# Editing a minibinder against a carboxymuconolactone decarboxylase-like protein

Our target was a carboxymuconolactone decarboxylase-like domain-containing protein.

Target sequence: MDIHEFHENRERRMNLLMSEEHRGIKRFLALDSGAYRDDALDGRTKELLGLVASTVLRCQECITYHAEKCLEHGWSKDELLDALNVALVVGGSITIPHIQEVWETIAQIDE

Starting binder: MEIEEIVEALNNGEDKYLTLEQIVELYLYLKEQEKPPGVLKANFYVKRIKDDDYKIKAIDPLDEDDDPRDYFDFFLQQLRWIYIRRKYSK

Every structure and binding effect you will meet here was computed, not measured.

## Design 1: Y71V and I82V

We began in the binder's third helix, where Y71 rested against target A30 and I82 grazed target E11. The predicted outcome of shrinking both to valine was a gain of affinity, and this became the baseline, our best design so far. Both valines touched those same partners only lightly, so the contacts did not explain the gain.

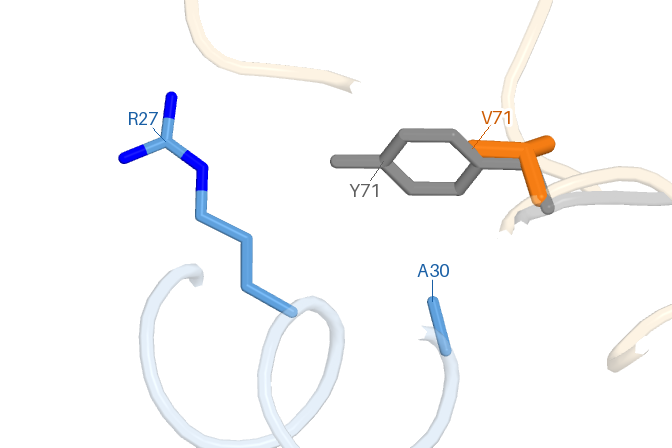
Y71V near target R27 and A30, with the old side chain gray, the new one orange and target residues blue. The close-ups each come from a single predicted structure, whose polar contacts are dashed; the text goes by what most predictions agree on, which may be fewer bonds.

## Design 2: Y54H, D66S, D70Y and R85K

In the binder's third strand, Y54 hydrogen-bonded to target E11. Loop residue D66 formed a salt bridge with target R27, while in the third helix D70 paired with target R37 and R85 with target E8 and E11.

Edited this way, the binder was expected to bind far less strongly, and we kept the baseline. No reliable complex emerged. Disturbing so many polar contacts may have been too much, but we could not single out an edit.

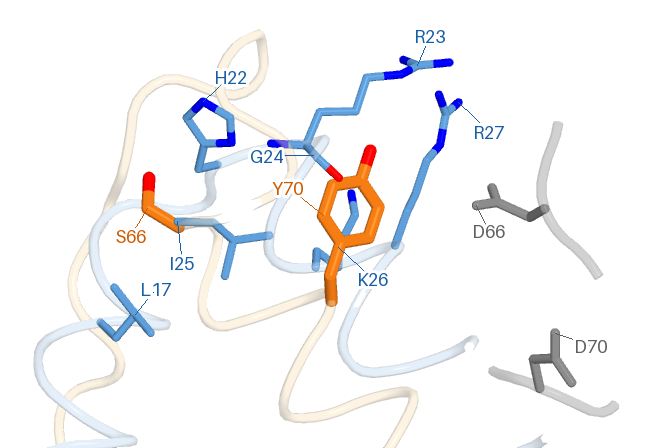
D70Y and D66S laid onto the earlier design's pose, near target R23, K26 and R27.

## Design 3: D73A

Binder D73, in the third helix, lay against target S33 and G34 and paired with target R37. Predicted binding after D73A deteriorated, so the baseline stood. Alanine touched target S33 and R37 but could not form the salt bridge, and binder R69 lost its backbone hydrogen bond to R37. That arginine was probably held less well.

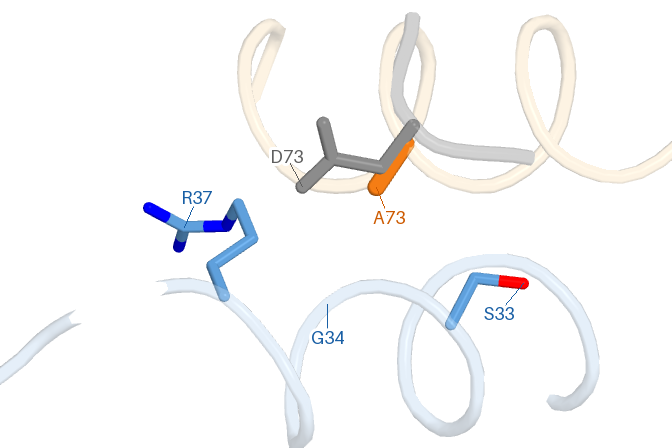
D73A beside target S33, G34 and R37.

## Design 4: D63N and D70E

Binder loop residue D63 formed salt bridges with target R23 and R27. Binder D70 sat against target A30 and L31 and paired with R37.

The prediction was a large loss of affinity, and neither edit was kept. N63 managed only a hydrogen bond to target R23, the longer E70 no longer paired with target R37, and binder D66 let go of target R27. Weaker pairing across this basic patch was the likely cost.

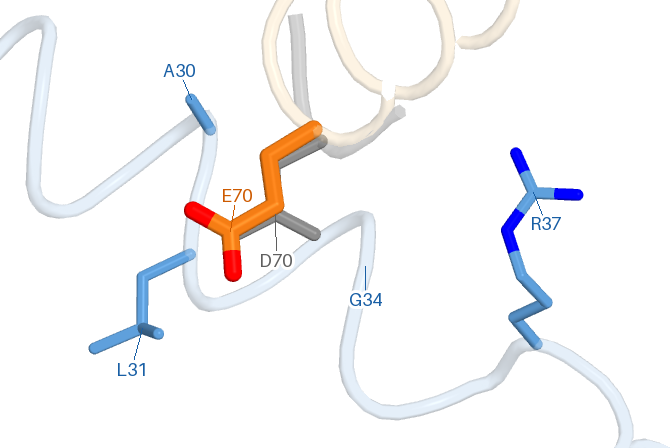
D70E among target A30, L31, G34 and R37.

## Design 5: Q77E and I84M

Further along the third helix, binder Q77 hydrogen-bonded to target S33 and Y65, and I84 leaned on target H7. With these edits the binder was expected to bind more strongly, giving us a new baseline.

E77 kept the bond to target Y65 and added a salt bridge with target K69. M84 reached target E68 as well as H7. Either the added charge or the longer reach could have helped.

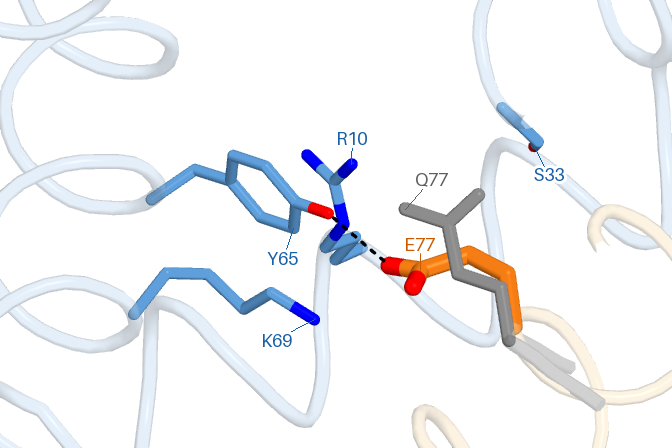
Q77E near target R10, S33, Y65 and K69.

## Design 6: E77F and R80D

Binder E77 now engaged target Y65 and K69. One turn away, R80 paired with target E68 and E72, despite lying near the positive K69. Modelled binding deteriorated after the two edits, and we dropped them.

F77 touched target Y65 but could not hydrogen-bond. D80 paired with target K69 but faced the like charge of E72. The new pairing apparently did not repay those lost.

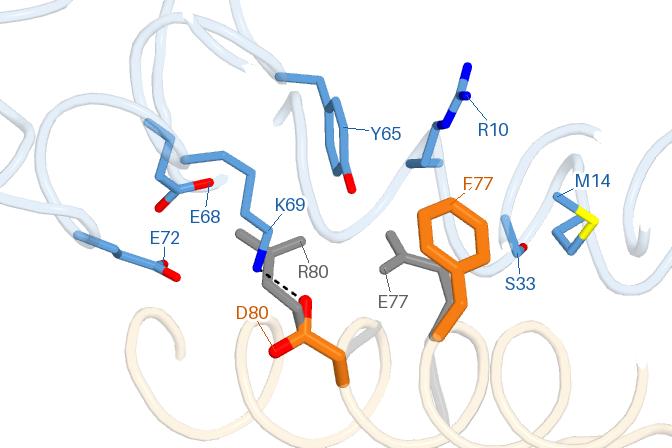
E77F and R80D near target Y65, E68, K69 and E72.

## Design 7: R85Q

Late in the third helix, binder R85 touched target H7 and formed salt bridges with E8 and E11. For R85Q the computed outcome was a loss of affinity, leaving the baseline unchanged. Glutamine still touched both glutamates, but without a charge to pair with them, and binder R48 lost its own link to target E8. This acidic patch seemed to favor arginine's positive charge and reach.

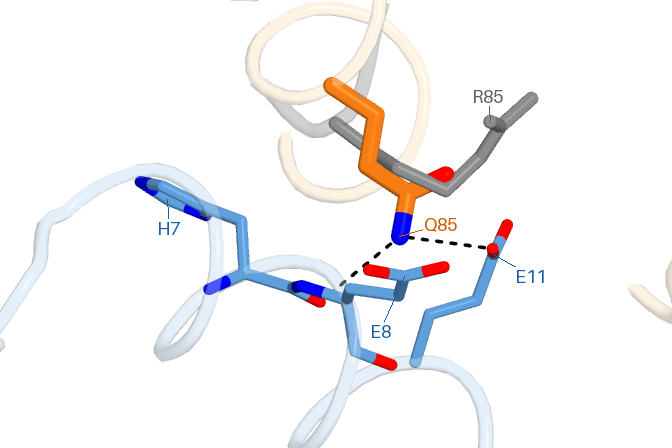
R85Q facing target H7, E8 and E11.

## Design 8: E2T, I49K, D66E and D70N

Binder E2, in a loop, and I49, in the second strand, had no lasting target contacts. D66 paired with target R27, and D70 with target R37. So edited, the binder was predicted to bind more strongly, and all four edits entered the baseline.

T2 and K49 stayed out of the interface. E66 lay against target R27, while binder D65 took over the salt bridge. N70 hydrogen-bonded to target R37, so position 70 apparently did not need a charge. The contacts did not reveal which edit helped.

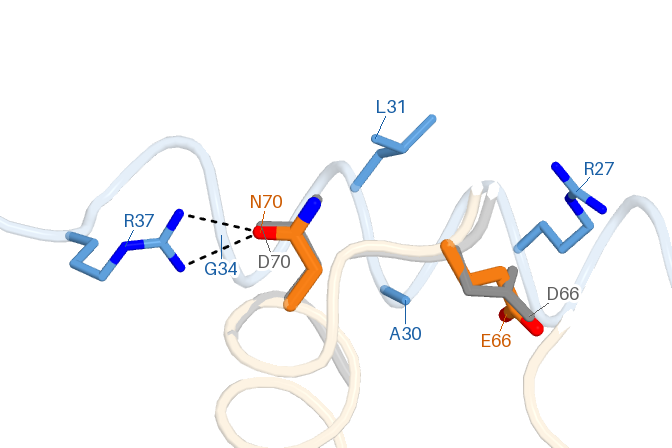
D70N and D66E near target R27, A30, L31 and R37.

## Design 9: W81I

Binder W81, in the third helix, rested on target R10 and M14. Predicted binding improved with W81I, which became the baseline.

Isoleucine kept those contacts and added target E11. Look at its neighbors, too: binder F74 now reached target M14, and E77 paired with target R10. Removing the bulky ring may have let the helix settle more snugly.

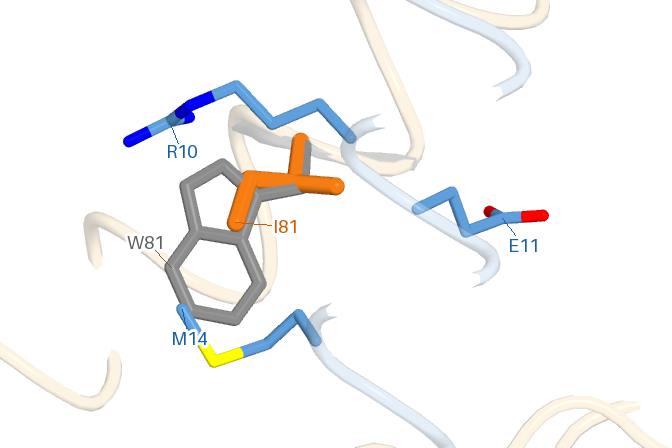
W81I against target R10, E11 and M14.

## Design 10: R80Y

Binder R80 paired with target E68 and E72 while sitting near the positive R10 and K69. The predicted result of R80Y was a large loss of affinity, so arginine stayed. The variant could not be placed reliably on the target. Those salt bridges probably mattered more than the nearby repulsion, and a rigid ring may also have fitted poorly.

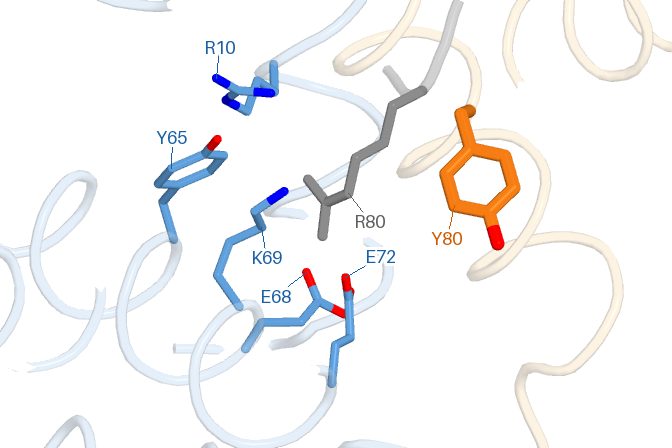
R80Y laid onto the earlier design's pose, among target R10, Y65, E68, K69 and E72.

## Design 11: K47L, F74Y, I81G and R85H

Binder K47, in the second strand, brushed target N15. F74 nestled among target M14, M18, L29 and A30, I81 lay against target R10, E11 and M14, and R85 paired with target E8 and E11.

With all four edits, the binder was expected to bind far less strongly, and the baseline held. L47 remained marginal, but Y74 and G81 both lost target M14, and H85 offered a hydrogen bond in place of salt bridges. Binder Y45 also left target N15 and S19. Poorer packing and charge pairing plausibly added up.

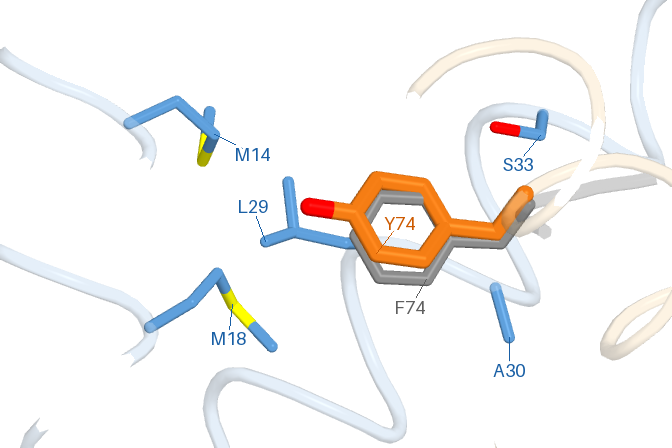
F74Y among target M14, M18, L29, A30 and S33.

## Design 12: D73Y

We returned to binder D73, still close to target S33 and G34 and paired with R37. Computed binding deteriorated sharply after D73Y, which was discarded. No dependable bound arrangement appeared. Tyrosine removed the charge and likely needed more room than this close approach to the target helix allowed.

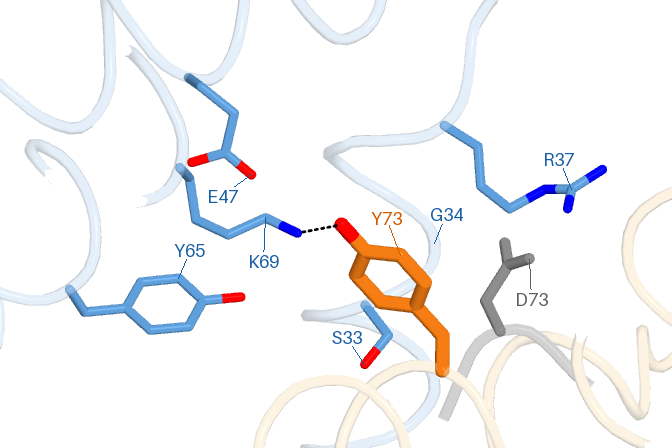
D73Y near target S33, G34, R37 and Y65.

## Design 13: D63E and R80Y

Binder D63 paired with target R23 and R27, and R80 with target E68 and E72. The prediction for the pair was a large loss of affinity, and we stayed with the baseline. Again the complex could not be modelled reliably. R80Y had done that alone, so we learned little about D63E.

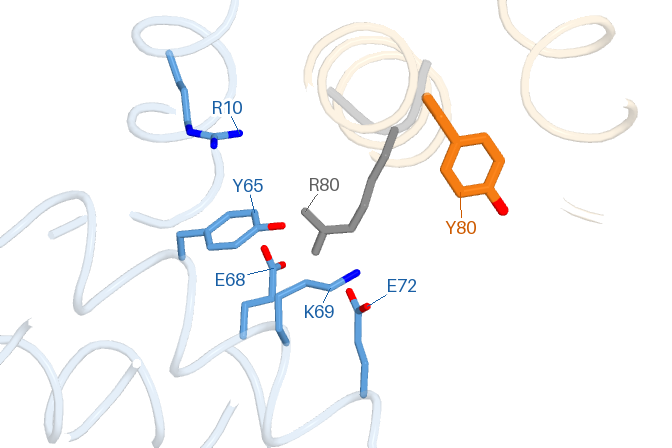
R80Y near target R10, Y65, E68, K69 and E72.

## Design 14: D63E and D73A

These edits replaced the binder aspartates that paired with target R23 and R27, and with target R37, respectively. The binder was expected to bind about as strongly as the baseline, which we retained.

E63 kept only the salt bridge to target R23, and A73 touched target S33 and R37. Remember that D73A alone had lowered predicted affinity earlier. Its cost seemed to depend on context, perhaps because binder N70 now also touched target G34.

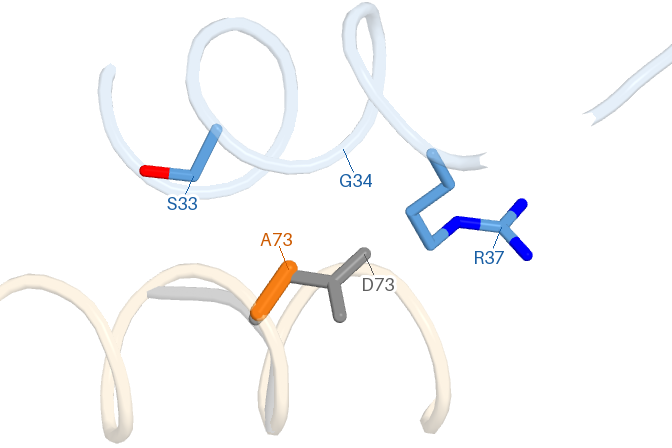
D73A next to target S33, G34 and R37.

## Design 15: K47P

Binder K47 made only glancing contact with target N15. Predicted binding nevertheless deteriorated after K47P, and lysine stayed. Proline's own contact was similar, but nearby binder Y45 lost its hold on target N15 and M18. Proline lacks a backbone amide hydrogen and restricts the chain, so it probably distorted the strand that positioned Y45.

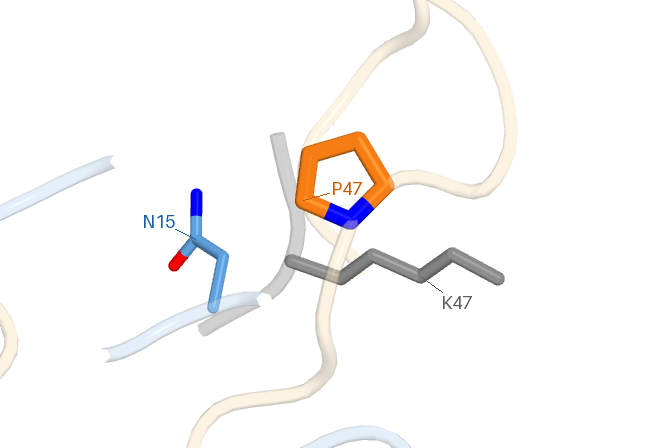
K47P beside target N15.

## Design 16: D63E

Binder D63, the loop partner of target R23 and R27, was lengthened on its own. The predicted outcome was essentially no change in affinity, and the baseline stood. Glutamate kept both salt bridges, suggesting that charge mattered more here than length.

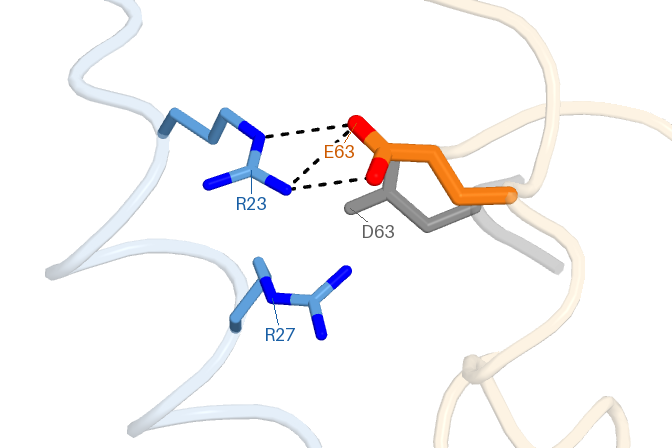
D63E with target R23 and R27.

## What the predictions favor

The best binder was design 9, carrying E2T, I49K, D66E, D70N, Y71V, Q77E, W81I, I82V and I84M. It had a confidently modelled interface and was predicted to bind far better than the start.

Final binder: MTIEEIVEALNNGEDKYLTLEQIVELYLYLKEQEKPPGVLKANFYVKRKKDDDYKIKAIDPLDEDEDPRNVFDFFLEQLRIVYMRRKYSK

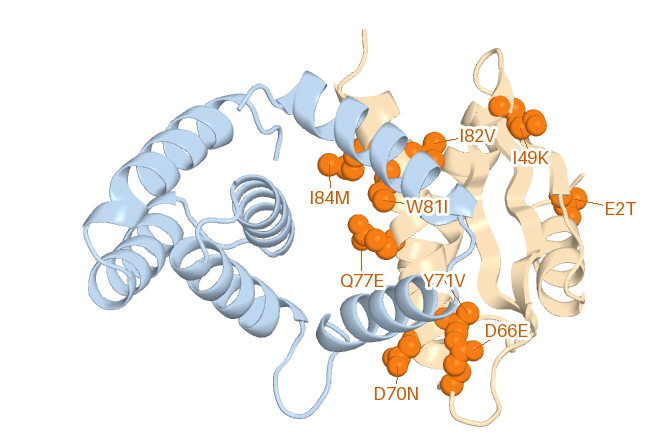
The final complex, with the target pale blue, the binder pale orange and side chains that differ from the start as orange spheres.

So what did this target want? The predictions favored a hydrophobic center, with binder F74 and a medium-sized I81 around target M14, and Y45 on an undisturbed strand against target N15 and M18. Binder M84 and Y88 extended the contact to target H7, though neither was tested alone.

Around that center, they favored complementary charges. Binder R80 met target E68 and E72, and R85 met target E8 and E11. An acidic loop, with aspartate or glutamate at 63, faced target R23 and R27. Binder N70 and D73 held target R37, while E77 engaged target R10 and Y65.

The things to avoid, by these predictions, were tyrosine at binder position 73 or 80, tryptophan at 81, proline at 47 and a neutral glutamine at 85.